Q: The target is a DUF1905 domain-containing protein from Bacteroidota: MQELYRFDTFLEMLDPLRGSYRCVVFDKKVVETFPKKSRTRIILDIDCGTLQIQAGIQSFGGGKYFSMIGKNKLNGLTYEMGQAIAVIVYLDPNPLGVEIPEVVEALLSQEDIIQRVWNQLSDGRKRTICHKVHRIKSIDKQVDTCVTFFEEERQKLVDKGKW

The starting nanobody is: QVQLVESGGGLVQAEGSLRLSCLVSGDIFGIYALGWYRQAPGKQREFVARIVAESFISYADSVRGRFTISKDNSKKTLYLQMGSLQPEDTAVYYCRLLRLGEYWGQGTQVTVSS

Structure prediction before any mutation:
Amino acid sequence: MQELYRFDTFLEMLDPLRGSYRCVVFDKKVVETFPKKSRTRIILDIDCGTLQIQAGIQSFGGGKYFSMIGKNKLNGLTYEMGQAIAVIVYLDPNPLGVEIPEVVEALLSQEDIIQRVWNQLSDGRKRTICHKVHRIKSIDKQVDTCVTFFEEERQKLVDKGKW
Amino acid sequence: QVQLVESGGGLVQAEGSLRLSCLVSGDIFGIYALGWYRQAPGKQREFVARIVAESFISYADSVRGRFTISKDNSKKTLYLQMGSLQPEDTAVYYCRLLRLGEYWGQGTQVTVSS
């Protein structure tokens, strides 16, 4: 993975009224060095590989940016607010925030028509098919799900005159 | 206005071979998901083989190892190479395009004599 930045910092609270959200705060100048600046999808490596989390970057205001760490991302580890942490920021090799299933990648590489539909999907629709396929164990059913999904999306493009 | 036309059927002796073709024509934008089905007299139509893209191939257990499905995207043609044919393979063979709605050909007769 490509390292973008590393620093020592403290976990901060995103919503002090609720007290349930943890975040890592970035200086704006640092974020502006990233390939897509604040639109860059990253992986946060916390404490030398103890935890790796896929994340986006959001504006905090006042020249600061942050990435939120949800409780479900902690893998059962306990991190206290204000705890000192070592952070390495990597470029996320899969900027969708979800791993593209092997069946989806194979179809994209093998069929120009599927690649053409994929290129016109929103990131939300791309995530939808990836999540659907990840929940299916059978390869044949994964393929069937993909065929149905891509044909439905293609038909929408035809109906809109965009195909 | 999609049309599927099967060809290559005929009469063949047991242990013989045939190659079926299915030409896909009309308002099409690519052939990436295609299959073969068959219907013997007095029986329901049954799955034979399917190909999706280049690498996702499935066969019915009864034909696995004897039949080979393939396609040529540039010719818009689906193929079924049938080997080691047995009388039980006698049927009308149908080509199918897998998409929203069901698109079927008219069928081609394969008759395997003992």

Where do they meet?

A: On a largely helical patch of the target, where greasy Leu107, Ile113, Ile114, Val143 and Val147 lie among Gln110 and the acidic Glu111, Asp140, Asp144 and Glu151. Numbering is sequential along each chain, and residues named above 100 are the target's, the rest the binder's. Every structure and change in binding here comes from computation, with nothing measured experimentally.

Q: What about serine in place of Ala53 and glutamine in place of Glu54, in CDR2?

A: Ala53 rests against Gln110 and Glu111, and Glu54's backbone hydrogen-bonds to Gln110. The result is a large predicted loss, with no reliable pose to explain it.

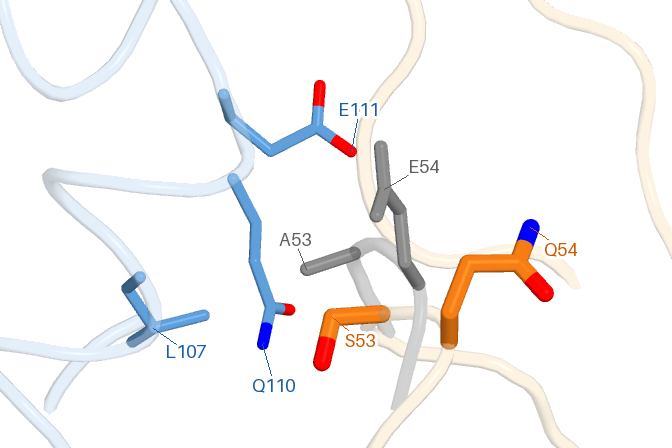
Serine at 53 and glutamine at 54 near Gln110 and Glu111, with old side chains gray, new ones orange and target residues blue. Throughout, dashed lines are the polar contacts of just the one model drawn; a bond that most other predictions lack is treated as absent in the text.

Q: Methionine in place of CDR1's Tyr32, with glutamine in place of Ala53?

A: Tyr32 contacts Glu111, Ile113 and Ile114 and hydrogen-bonds to Glu151, while Ala53 meets Gln110 and Glu111. This comes out far behind in the prediction. The placement is uncertain, though methionine cannot replace tyrosine's hydroxyl.

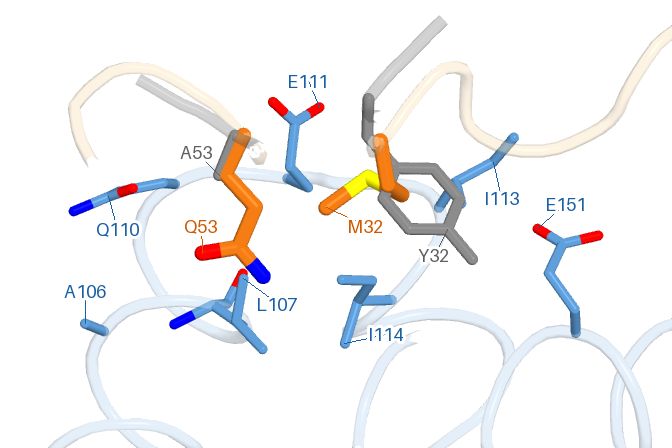
Methionine at 32 and glutamine at 53 near Gln110, Ile114 and Glu151.

Q: Tyrosine in place of CDR1's Phe29, phenylalanine in place of Glu54 and methionine in place of Phe56?

A: Phe29 touches Ile113, Arg154 and Trp163, Glu54 bonds to Gln110, and Phe56 covers Val103, Ala106, Leu107 and Val143. The modelled interaction gets much weaker, leaving no dependable structure to interpret.

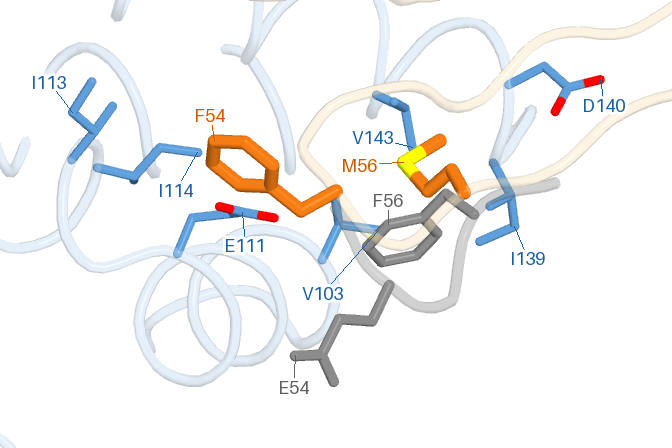
Phenylalanine at 54 and methionine at 56 near Val103, Glu111 and Val143.

Q: Tryptophan in place of Tyr32, serine in place of Arg50 and asparagine in place of Ser55?

A: Tyr32 bonds to Glu151. In CDR2, Arg50 forms salt bridges with Asp140 and Asp144, and Ser55 hydrogen-bonds to Gln110. The trio is predicted to be strongly deleterious. No clear pose emerges, but removing a positive charge beside two acids may contribute.

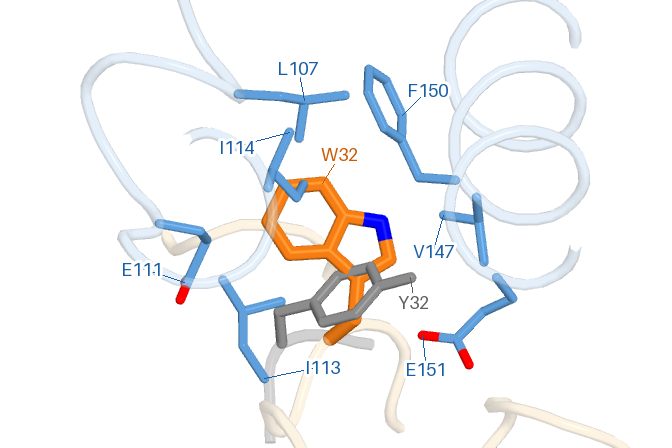
Tryptophan at 32 near Ile113, Ile114 and Glu151.

Q: Isoleucine in place of Tyr32 and valine in place of CDR3's Leu100?

A: Tyr32 reaches from Glu111 to Glu151, whereas Leu100 only grazes Glu151, Glu152 and Gln155. The variant is inferior by the score. Its pose is unresolved, so the cause stays open.

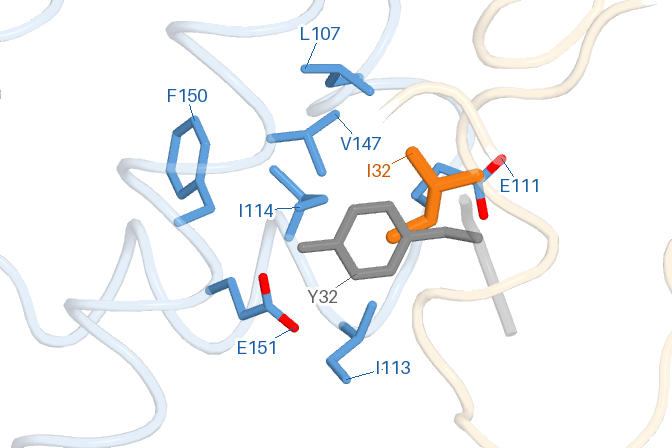
Isoleucine at 32 near Ile114, Val147 and Glu151.

Q: Isoleucine in place of Val52, threonine in place of Ala53 and serine in place of Glu54?

A: Val52 lies on Val143 and Val147, and the other two meet Gln110. The design comes out behind in the prediction. Ile52 trades Val147 for Leu107, Thr53 trades Glu111 for Ala106, and Ser54 makes no lasting contact. Tyr32 also loses Ile113 and Glu151, so a bulkier CDR2 may be displacing CDR1.

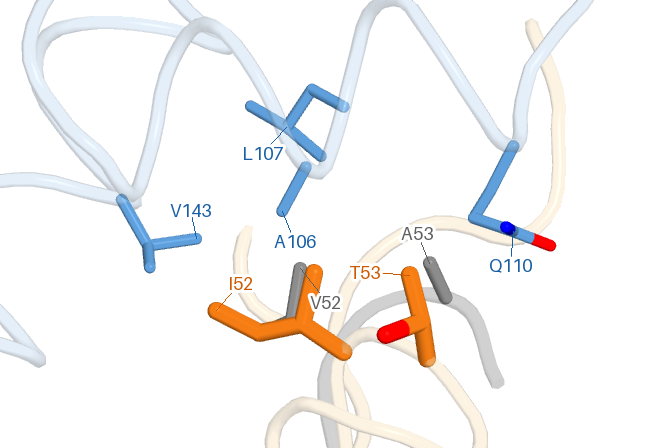
Isoleucine at 52 and threonine at 53 beside Ala106, Leu107 and Val143.

Q: Serine in place of CDR1's Gly30, leucine in place of Ala53 and lysine in place of Leu100?

A: Gly30 brushes Ile113, Ala53 adjoins Gln110 and Glu111, and Leu100 skims Glu151. A large predicted loss follows, without a trustworthy pose. Crowding at 53 is one possibility.

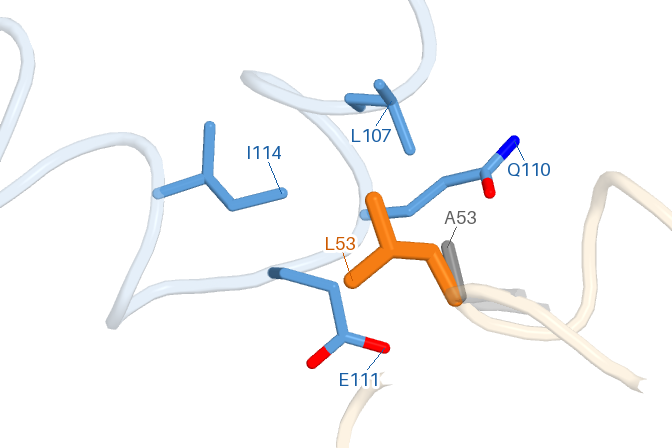
Leucine at 53 near Gln110 and Glu111.

Q: Phenylalanine in place of Tyr32, glycine in place of Ala53 and glutamate in place of Phe56?

A: These contact Glu151, Gln110 and the Leu107 patch, respectively, and the modelled interaction gets weaker. The binder finds no settled position; a charge on that greasy patch could be costly.

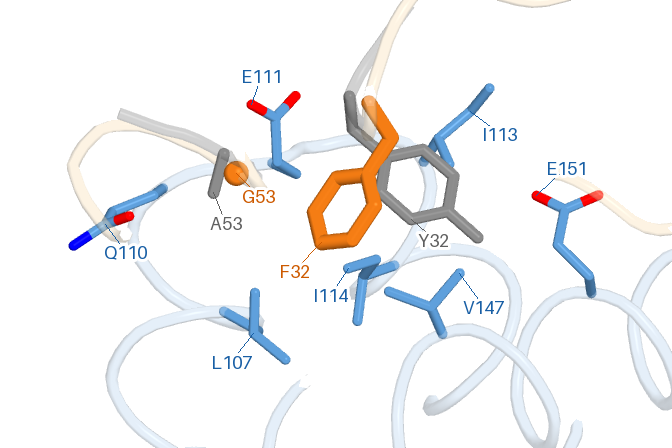
Phenylalanine at 32 and glycine at 53 near Gln110, Ile114 and Glu151.

Q: Leucine in place of Phe29, asparagine in place of Ser55 and valine in place of Phe56?

A: Phe29 lies against Ile113, Arg154 and Trp163, Ser55 bonds to Gln110, and Phe56 spans Val103 to Val143. This is a large predicted gain and becomes the incumbent. The pose shifts: Asn55 hydrogen-bonds to Gln110's backbone, the backbones of Asn55 and Val56 bond to Glu111, and Leu29 is left nearly out of contact. Binder Ile31 takes over Ile113 and Ile114 from Tyr32 and reaches Val147. The new bonds and hydrophobic fit probably help, though no single edit can be credited.

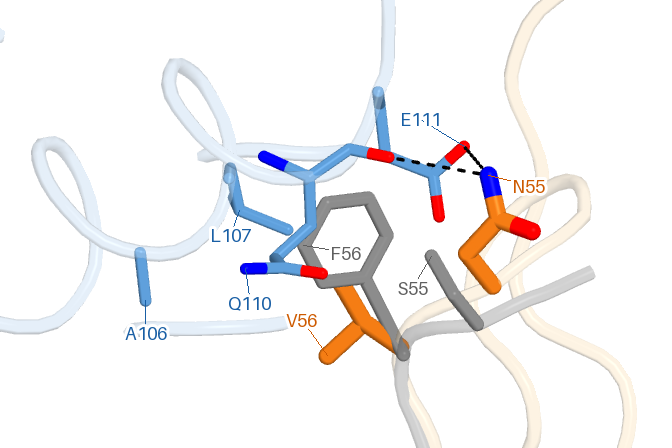
Asparagine at 55 and valine at 56 beside Leu107, Gln110 and Glu111.

Q: From that incumbent, threonine in place of Ala53 and phenylalanine in place of Val56?

A: Ala53 now touches Glu111, and Val56 meets Leu107, Gln110 and Glu111. The pair is far inferior by the score, with no credible pose to show why.

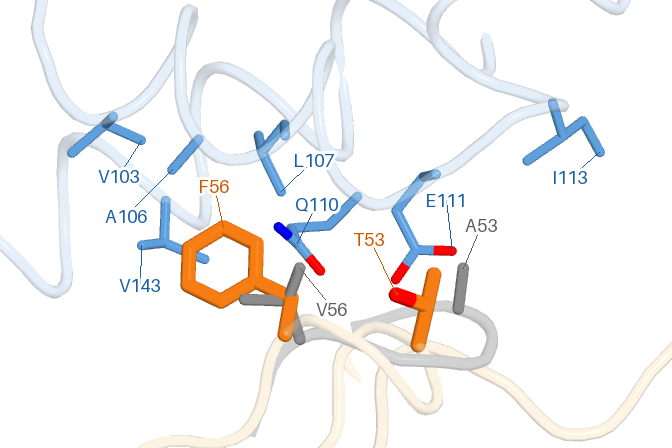
Threonine at 53 and phenylalanine at 56 near Leu107, Glu111 and Val143.

Q: Serine in place of Asn55, with phenylalanine in place of Val56?

A: Both current residues bond to Glu111 through their backbones, and Asn55 also holds Gln110. The change is predicted to be strongly deleterious. Those Glu111 bonds vanish, Ile31 leaves its hydrophobic patch, and Tyr32 returns to Ile114 and Glu151. Only Leu29 distinguishes this sequence from the start, so it apparently cannot sustain the new pose alone.

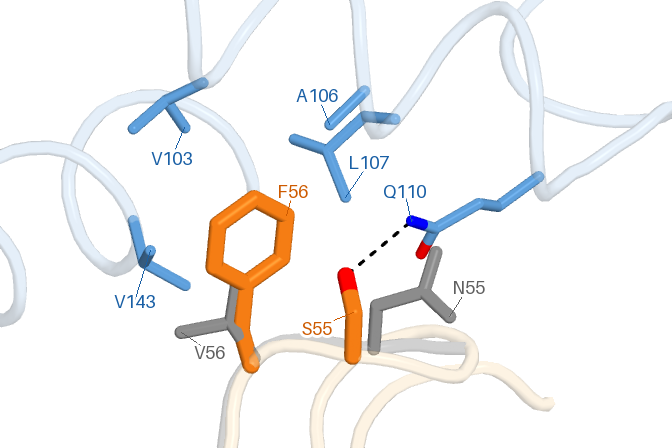
Serine at 55 and phenylalanine at 56 beside Leu107, Gln110 and Val143.

Q: Serine in place of CDR1's Ala33, with phenylalanine in place of Val56?

A: Ala33 hardly reaches Val147, while Val56 sits on Leu107, Gln110 and Glu111. The design comes out ahead in the prediction and is the new incumbent. Ser33 settles against Val147, and Phe56 adds Ala106 and Val143 while keeping the Glu111 backbone bond. Either may help by filling space. Since phenylalanine fits here, gaining Thr53 and losing Asn55 look the likelier causes of the previous two outcomes.

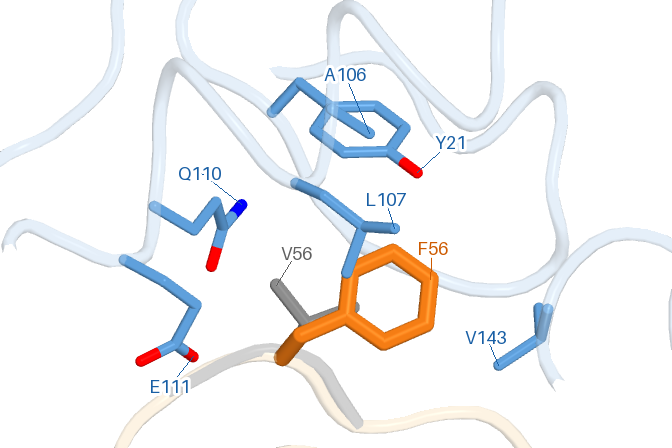
Phenylalanine at 56 beside Ala106, Leu107, Glu111 and Val143.

Q: Alanine in place of Gly30, glycine in place of CDR2's Ser58 and arginine in place of CDR3's Leu98?

A: Gly30 grazes Ile113, Glu151 and Arg154, Ser58 has no regular partner, and Leu98 lies against Asp144 and Val147. The modelled interaction gets much weaker. Arg98 gains a salt bridge to Asp144 and a hydrogen bond to Thr148, but it and Ser33 lose Val147, and Phe56 loses Val143. The polar bonds seemingly fail to repay the lost packing.

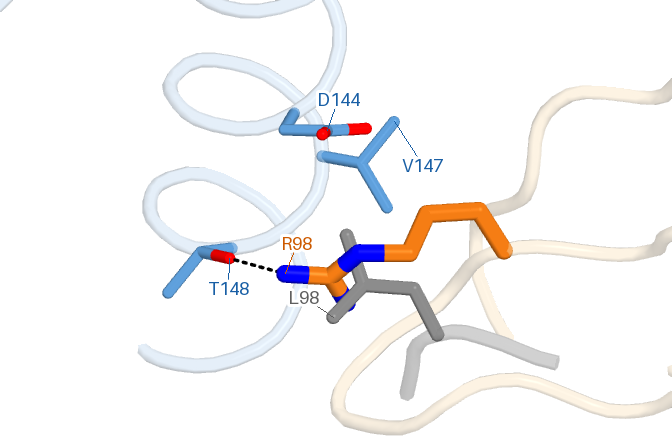
Arginine at 98 beside Asp144, Val147 and Thr148.

Q: Histidine in place of Val52, glutamate in place of Phe56 and lysine in place of Leu100?

A: Val52 contacts Leu107 and Val147, Phe56 covers Leu107 and Val143, and Leu100 now leans on Glu151 and Glu152. The variant falls far behind in the prediction. Its geometry is uncertain, but polar groups probably suit the hydrophobic patch poorly.

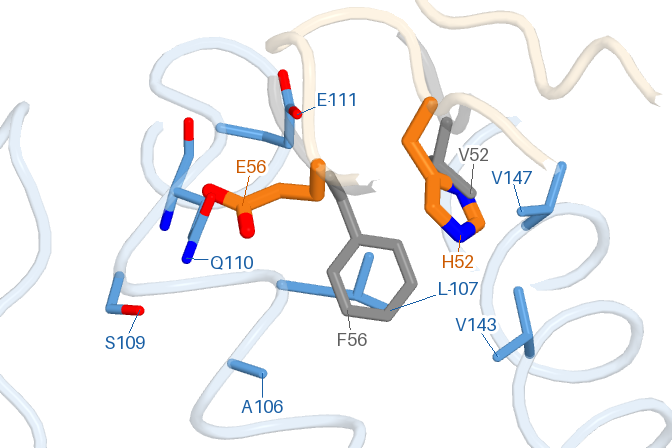
Histidine at 52 and glutamate at 56 near Leu107, Val143 and Val147.

Q: Alanine in place of Arg50, proline in place of CDR3's Arg96 and tyrosine in place of Leu98?

A: Arg50 pairs with Asp140, Arg96 with Asp144, and Leu98 covers Val147. This brings a large predicted loss and no convincing pose. Removing both salt bridges is a plausible cause, and proline may distort the backbone.

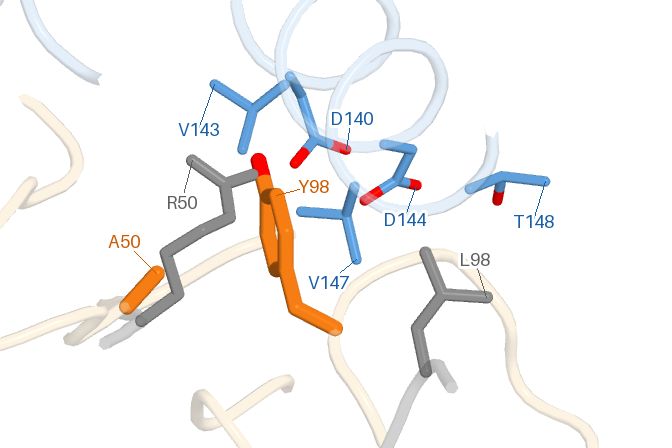
Alanine at 50 and tyrosine at 98 near Asp140, Asp144 and Val147.

Q: Arginine in place of Phe56 and tryptophan in place of Leu98?

A: Phe56 touches Ala106, Leu107, Glu111 and Val143, and Leu98 touches Asp144 and Val147. The step is predicted to be deleterious. Trp98 keeps Val147 and adds hydrogen bonds to Thr148 and Asp144's backbone, but Arg56 misses Val143 and Ser33 loses Val147. Again, looser packing may outweigh the added bonds.

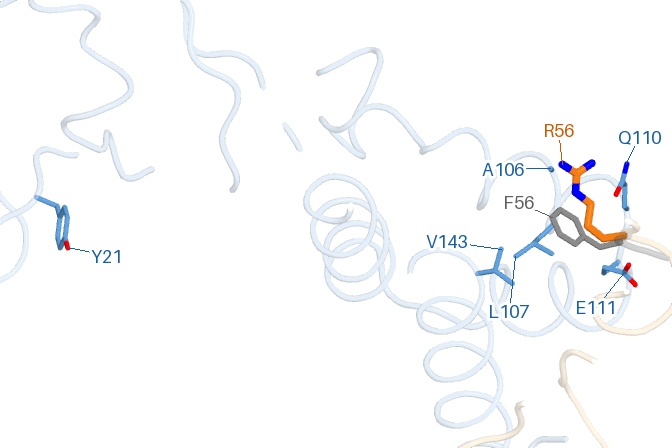
Arginine at 56 beside Ala106, Leu107, Glu111 and Val143.

Q: Which design is best overall?

A: The incumbent carrying Leu29, Ser33 and Asn55, with the original Phe56 restored, is far ahead of the start in the prediction: QVQLVESGGGLVQAEGSLRLSCLVSGDILGIYSLGWYRQAPGKQREFVARIVAENFISYADSVRGRFTISKDNSKKTLYLQMGSLQPEDTAVYYCRLLRLGEYWGQGTQVTVSS

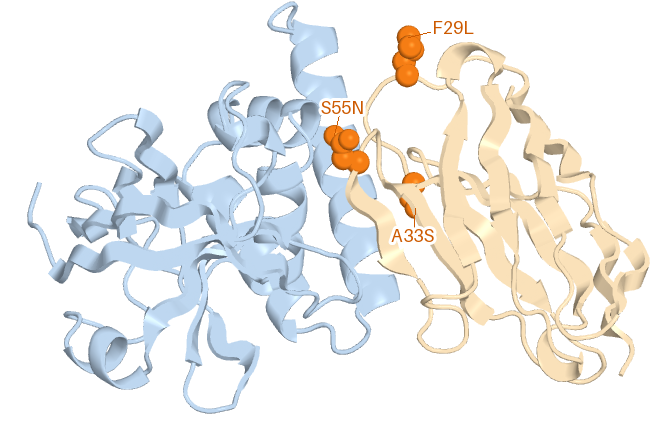
The final complex, with the target pale blue, the binder pale orange and side chains that differ from the start as orange spheres.

Q: What does this target want from a binder?

A: The predictions favor hydrophobic cover: Ile31 on Ile113, Ile114 and Val147, Val52 and Phe56 on Leu107, and Leu98 beside a small residue at 33 on Val147. They favor Asn55 bonding to Gln110, with the CDR2 backbone holding Glu111. Positive side chains meet the acids: Arg50 at Asp140, Arg96 at Asp144 and Arg99 at Glu151.

They disfavor replacing Ala53, putting charge at 56, removing Arg50 or Arg96, and trading packing for polar bonds at 98. Because edits came in groups, each of those cautions is an inference.